# Nanobody variants against a Virgibacillus DUF2007 domain-containing protein

Target, the DUF2007 domain-containing protein: MEKVKKMDAYYRTESNAESAKAKLETLKVEKVLVERVPDSSRNGLMEVIKNMFTDDTKDHHHDPQILHVEVADEDFAEANKIVQESEGFISKE

Starting nanobody, numbered sequentially rather than by an antibody scheme: DVQLQESGGGLVQAGGSLRLSCAASGSISSFNKVGWWRQAPGKEREFVARISKDGRIKLADSVKGRFTISIDSAENTLALQMNRLKPEDTAVYYCFALRFYLYWGQGTQVTVSS

Predicted structure:
């Protein structure tokens, strides 16, 4: 039975997230899903994530994204590299 | 893995000052963003201040003019100078650092009595 590791990565733009998704799909993935960070959220983490992107551009065009990844354990290191090289970040509790 | 440790919290009277420090196990200047959030009992975590790698600083409106954030590269620490403290500033203050991961410290208690 192949183990799967999960990560949520956060991106400043849809374009960055979709580019990372395409690269991740070359790996043994169970799930690679992009969804938008909600404009309004009671989730404290989502507020932190949105704050992290505010200073980069001062542009109202930002639409932060969440990239949900489930990947085979053997590919997890490569998945992390793809996220890092595509300007994503991961929140650790 | 990066570890963050806050210090400098304590009890102070309204109008007083405190200086918080955050020591990092890795080079603090290597992070894209470093800064402070705070959380009062029964409330959501609140942004306080941050520095981006390019030197840009952002402060919450509630602390502008009273708080100053800085990096001491020689000591590898992040500092928060808090002046003219108010009871409303009472909270646990958390240091954070963002590179590939978003790291958090354990928190330091600041209590401002009137």
């Amino acid at each position: 039975m192949e183990k799967v590791k999960k990560m949520d990565a956060y991106y400043r733009t849809e374009s960055n997230a979709e580019s990372a998704k395409a690269k991740l799909e070359t790996l043994k993935v169970e799930k690679v899903l992009v969804e938008r960070v909600p404009d309004s959220s009671r989730n404290g983490l989502m507020e932190v994530i949105k704050n992290m992107f505010t200073d980069d551009t001062k542009d109202h065009h930002h639409d932060p994204q969440i990239l949900h990844v489930e990947v085979a354990d053997e590919d997890f290191a490569e998945a992390n590299k793809i996220v890092q090289e595509s300007e994503g970040f991961i929140s650790k509790e | 893995d990066v570890q963050l440790q806050e210090s400098g919290g304590g009890l102070v009277q309204a109008g007083g000052s405190l200086r918080l420090s955050c020591a990092a196990s890795g080079s603090i200047s290597s992070f894209n963003k470093v800064g402070w959030w705070r959380q009062a009992p029964g409330k959501e975590r609140e942004f306080v201040a941050r520095i981006s790698k390019d030197g840009r600083i952002k402060l919450a409106d509630s602390v502008k003019g009273r708080f100053t954030i800085s990096i001491d590269s020689a000591e590898n620490t992040l500092a928060l100078q808090m002046n003219r403290l108010k009871p409303e500033d009472t909270a646990v203050y958390y240091c954070f650092a963002l590179r590939f991961y978003l790291y958090w410290g354990q928190g330091t208690q600041v209590t401002v009595s009137s």

All structures and outcomes below were predicted by computer, and none was measured in an assay.

## CDR3, CDR1 and the target strand

With Y101→A and L102→T in CDR3, the binder was predicted to grip the target far worse than the starting design. Y101 had hydrogen-bonded to target N80 and rested against I90 and K92. L102 had contacted target F89 and S91 and paired its backbone with I90 and K92. The variant could not be placed reliably, so the new contacts were unknown.

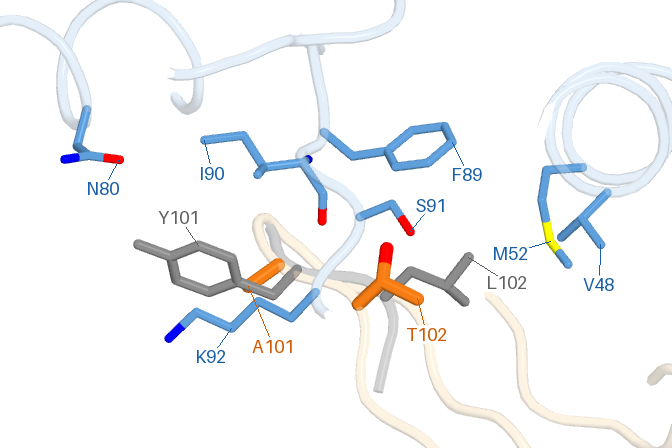
Y101→A and L102→T, laid onto the earlier pose near target N80, F89, I90 and K92, with old side chains gray, new ones orange and target residues blue. In every panel, a dashed line is a polar contact in that particular model; the text goes by what most predictions agree on, which may be fewer bonds.

Introducing K33→E in CDR1 and L98→G in CDR3 brought a predicted loss of binding. Both original residues had lain against target M52, and L98 also against F89. No dependable pose emerged. Glycine may have left a gap at this hydrophobic patch, but the charge reversal could also have contributed.

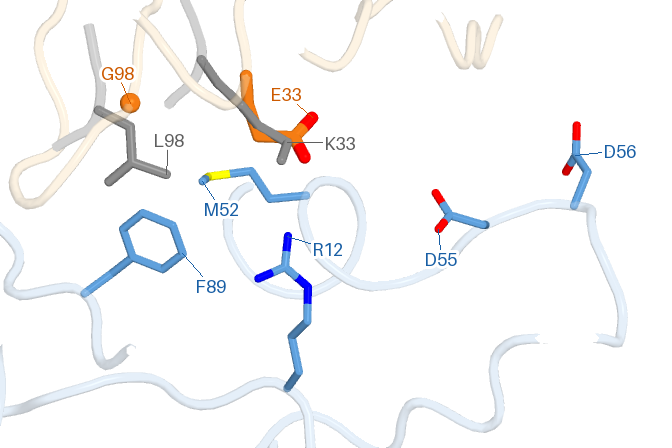
K33→E and L98→G with target R12, M52 and F89.

With Y101→V in place, modelled binding was stronger than for the starting design. Valine kept the contacts with target I90 and K92 but gave up the hydrogen bond to N80, while binder R56 lost touch with target D56. The contacts did not explain the gain, although valine's preference for extended backbone may suit a segment that pairs with a target strand. This variant became the incumbent.

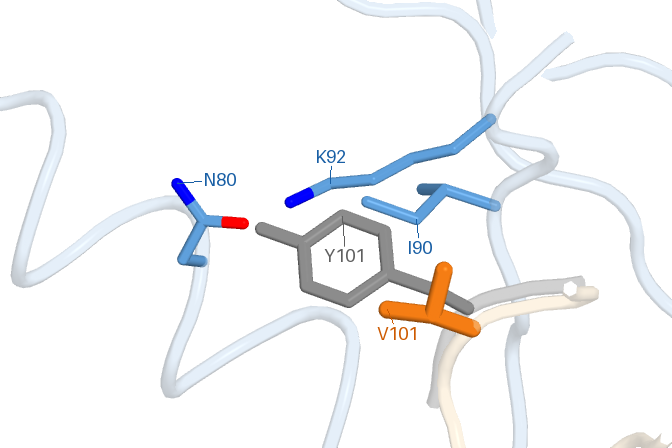
Y101→V with target N80, I90 and K92.

Our calculations indicated that R99→V and F100→I disfavored complex formation. Binder R99 had only grazed target F89, and valine made no consistent contact. F100 had spanned target V83, Q84, G88, F89 and I90, whereas isoleucine retained only Q84 and the backbone bond to I90. Reduced coverage between helix and strand was the likelier cause.

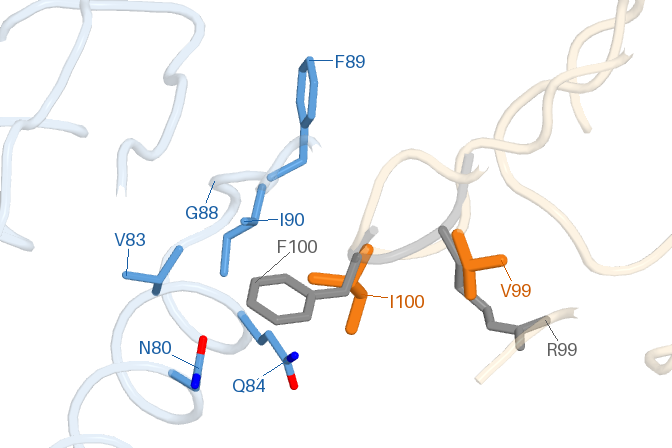
R99→V and F100→I with target V83, Q84, F89 and I90.

## CDR2 and the surface around target M52 and F89

The R56→N change in CDR2 compromised predicted affinity. Arginine had merely brushed target D55 and T57, while asparagine met target D56 and hydrogen-bonded to it. Further contacts appeared elsewhere, although binder W37 lost target N51. These contacts did not account for the decline; removing a positive charge beside an acidic loop may have mattered.

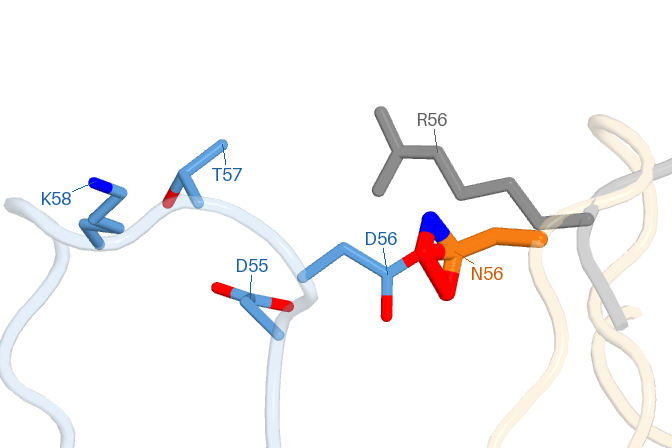
R56→N with target D55, D56 and T57.

With F96→L and Y103→N in CDR3, the binder was expected to hold the target far less well than the incumbent. F96 had rested on target M52, but leucine only skimmed V48. Asparagine lost the marginal contact of Y103 with target K92. Losing an aromatic ring against methionine, a commonly favorable pairing, was a plausible contributor.

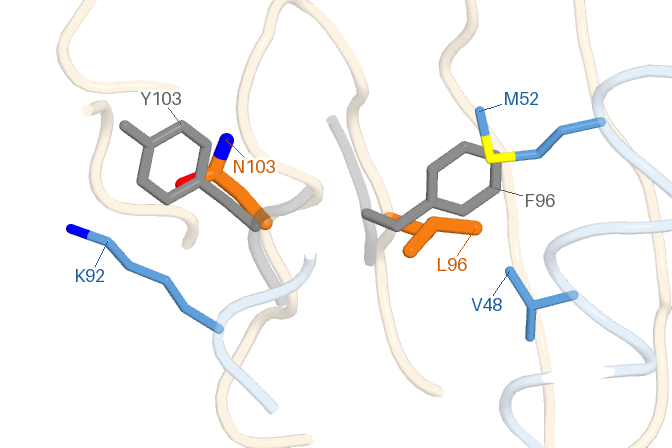
F96→L and Y103→N with target V48, M52 and K92.

Shortening the binder's side chain by L98→V resulted in a computed loss of binding. Valine still touched target M52 and F89, but framework W37 and W104 lost contacts with target N51 and V48, respectively, as new ones formed at target G44 and the M52 backbone. The smaller residue may have changed how the binder sat against the helix.

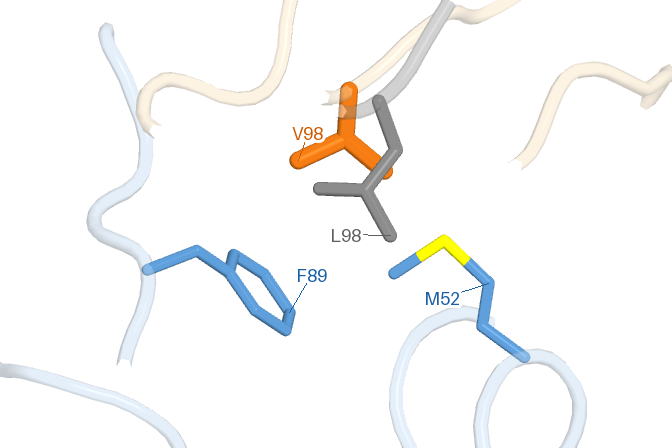
L98→V with target M52 and F89.

With R50→G in CDR2 and F100→Y in place, predicted binding was about the same as for the incumbent, which was retained. Glycine gave up the hydrogen bonds of R50 to the target backbone at N51 and T54 and scarcely reached F53. Tyrosine kept the contacts of F100 and added hydrogen bonds to target N80. The pose shifted, moving binder W37 from target V48 and N51 to M46. A gain may have offset a loss, but neither change was tested alone.

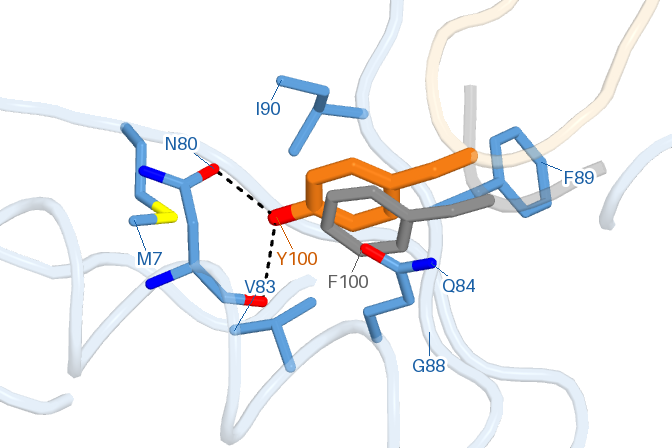
F100→Y with target N80, V83, Q84, F89 and I90.

Calculations indicated that L59→R in CDR2 and L102→F strongly disfavored the complex, for which no reliable arrangement was found. Binder L59 had made no persistent contact, whereas L102 lay against target F89 and S91 within the paired backbone segment. Crowding by the larger ring was therefore a reasonable, though unproven, explanation.

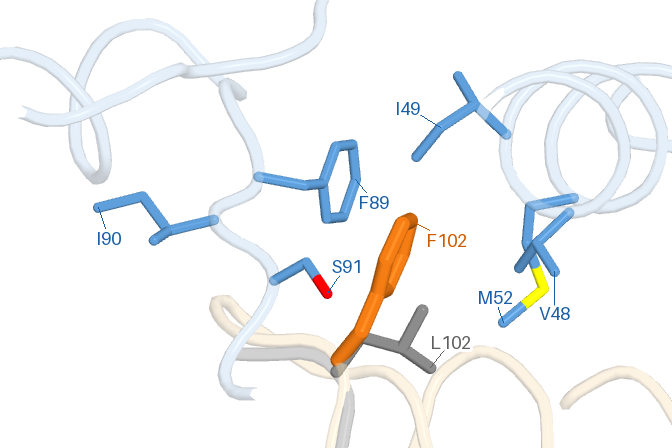
L102→F with target V48, F89, I90 and S91.

The F96→L and L102→M changes severely compromised predicted affinity and left the pose undetermined. They replaced the side chains lying on target M52 and on F89 and S91, respectively. Both replacements were hydrophobic, suggesting that shape mattered too, but F96→L had already featured in a large loss, so the effect of methionine remained unclear.

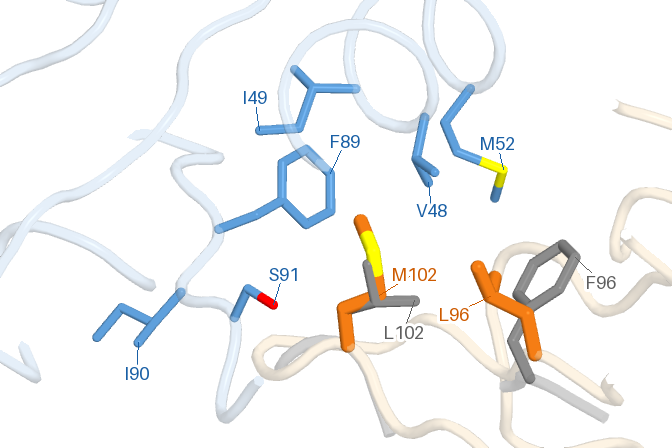
F96→L and L102→M with target V48, M52 and F89.

## CDR1, CDR3 and the target loop from T54 to H60

With K33→M and Y103→L, the binder was predicted to grip the target better, and this variant became the incumbent. K33 had touched target M52 while carrying a positive charge near target R12. Methionine removed that likely repulsion and contacted both M52 and F53. Leucine settled against target K92, which Y103 had only grazed. Elsewhere, the framework gained contacts with target G44, and binder D1 lost its salt bridge to K92. Either change could have supplied the benefit.

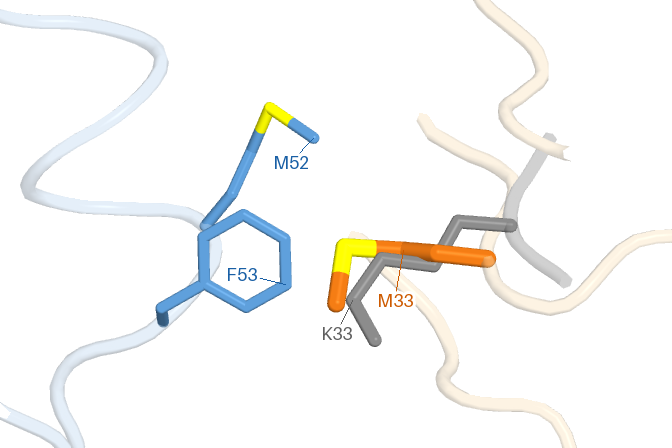
K33→M with target M52 and F53.

When the binder took on F100→L, the modelled result was a loss of binding. Like isoleucine earlier, leucine kept target Q84 and the backbone bond to I90 but no longer covered V83, G88, F89 or I90. This isolated change suggested that the site needed the breadth of an aromatic ring.

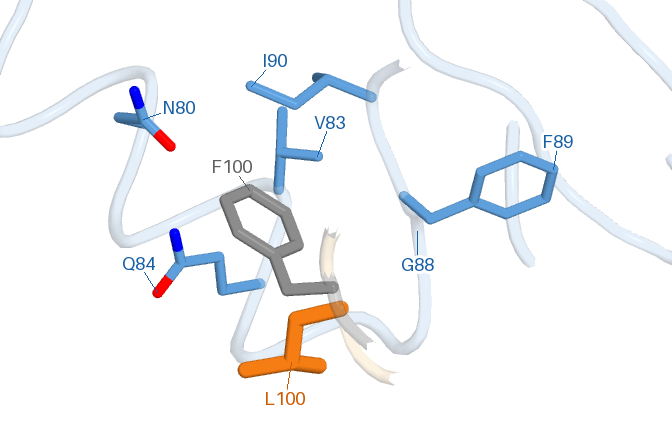
F100→L with target V83, Q84, G88, F89 and I90.

With K58→G in CDR2, computed binding was weaker than for the incumbent. The lysine had lain against target N51 and T54, hydrogen-bonding to their backbones and side chains. Glycine made no lasting contact, and the salt bridge from binder R50 to target D55 also disappeared. The lysine thus appeared to help hold CDR2 against this loop.

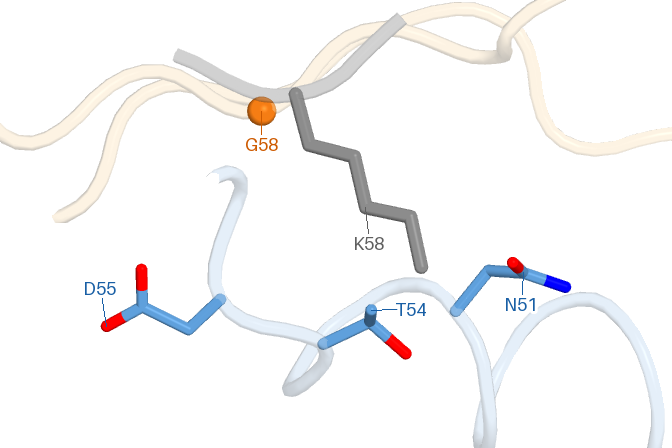
K58→G with target N51, T54 and D55.

In the calculations, R56→S and F100→G disfavored complex formation. In this incumbent, binder R56 formed a salt bridge with target D55 and a hydrogen bond with H60, and serine replaced neither. G100 made only backbone hydrogen bonds, to target Q84 and I90, abandoning the surface the ring had covered. Both losses probably contributed.

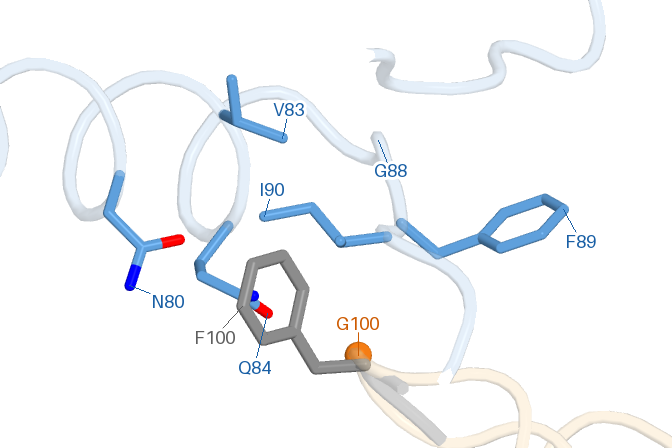
F100→G with target V83, Q84, F89 and I90.

The K58→Y and L98→F changes sharply reduced expected affinity, and the binder could not be positioned with confidence. K58 had bonded to target N51 and T54, and L98 had by now nestled against M52, F53 and F89. Tyrosine lacked the lysine's charged amine and phenylalanine may have been too bulky, but their effects could not be separated.

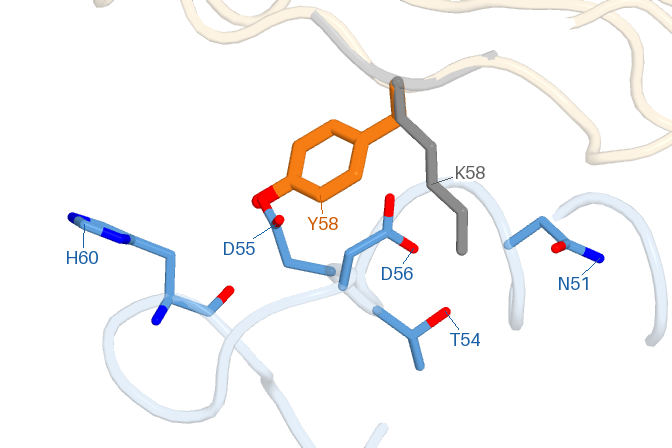
K58→Y, laid onto the earlier pose, with target N51, T54 and D55.

With K58→Q alone, the binder was predicted to hold the target less well. Although polar, glutamine made only glancing contacts with target N51, T54, D55 and D56 in place of the lysine's hydrogen bonds. Binder R50 again lost its salt bridge to D55, and R56 lost target H60. As with glycine, the result pointed to a need for lysine's reach and charge.

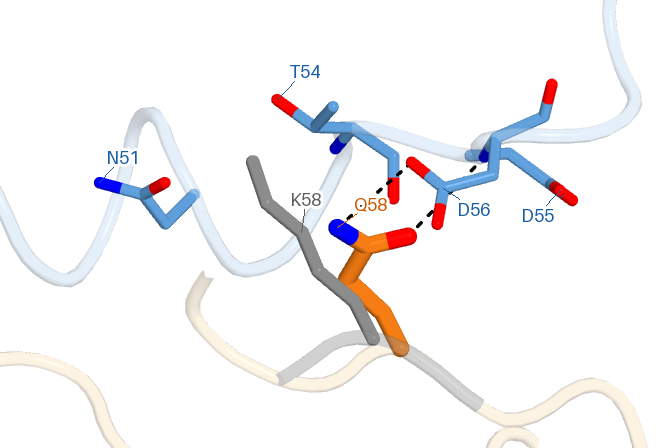
K58→Q with target N51, T54, D55 and D56.

## CDR3 and the margins of the interface

Introducing F96→D and R99→D produced a large predicted loss of binding. D96 left target M52 and only skimmed V48, while D99, like the arginine, hardly touched target F89. Binder M33 also lost target F53, and the framework lost G44, despite new bonds from R50 to target N51. A carboxylate was probably ill suited to the nonpolar surroundings of position 96.

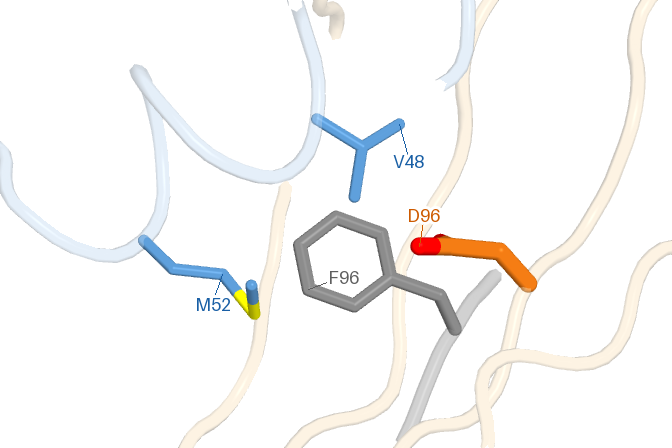
F96→D with target V48 and M52.

With L102→Q in place, modelled binding was far weaker than for the incumbent, and no credible pose remained. The leucine had contacted target M52, F89 and S91 while pairing its backbone with I90 and K92. This single change showed the position to be sensitive, presumably because a polar amide could not fill the hydrophobic site as leucine did.

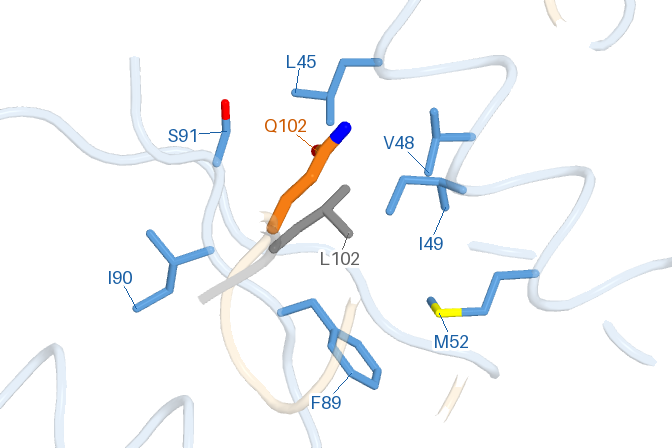
L102→Q with target I49, M52, F89 and S91.

Our calculations indicated that N32→D in CDR1 and L103→D favored complex formation. N32 had barely reached target R12, whereas aspartate formed a salt bridge with it. D103 preserved the leucine's contact with target K92 and added a salt bridge there. Binder F47 also gained a backbone hydrogen bond to target E47, and L102 reached I49. Charge complementarity probably explained the gain, though neither change was isolated. Both were carried forward.

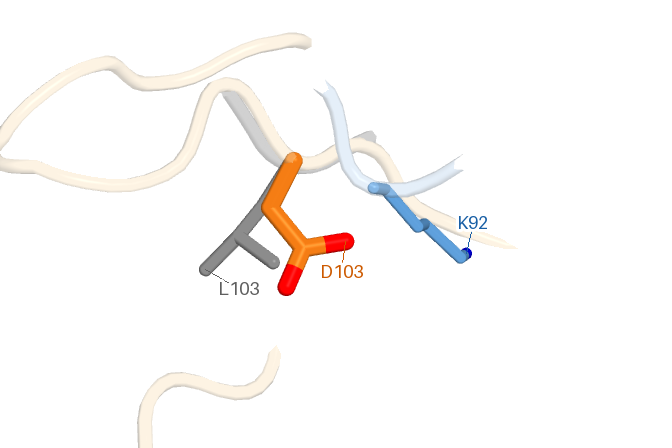
L103→D with target K92.

## The complete interface

The best design carried N32→D, K33→M, Y101→V and Y103→D, the last by way of leucine. It was predicted to bind far better than the start, with moderate confidence in the modelled interface.

Final nanobody: DVQLQESGGGLVQAGGSLRLSCAASGSISSFDMVGWWRQAPGKEREFVARISKDGRIKLADSVKGRFTISIDSAENTLALQMNRLKPEDTAVYYCFALRFVLDWGQGTQVTVSS

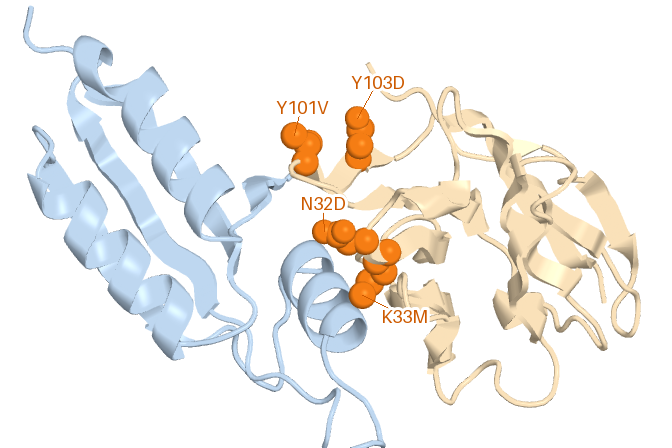
The final complex, with the target pale blue, the binder pale orange and side chains that differ from the start shown as orange spheres.

The predictions favored a closely fitted hydrophobic center. Binder M33, F96, L98 and L102 gathered around target M52, with F53 and F89 alongside, while framework W37 and F47 met target V48. Binder F100 and L102 paired their backbones with target I90 and K92. Position 100 appeared to need an aromatic ring across target V83, Q84 and F89, position 101 did better with valine than tyrosine, and positions 98 and 102 did best with leucine.

Around this center, the predictions favored complementary charges: binder D32 at target R12, D103 at K92, R50 and R56 at D55, and K58 hydrogen-bonded to N51 and T54. They argued against replacing F96, removing the ring at 100, resizing L98, placing a polar residue at 102, or neutralizing R56 or K58. Acidic side chains were favored where they met a basic target residue at the edge, whereas the variants that placed them beside target M52 fared worse.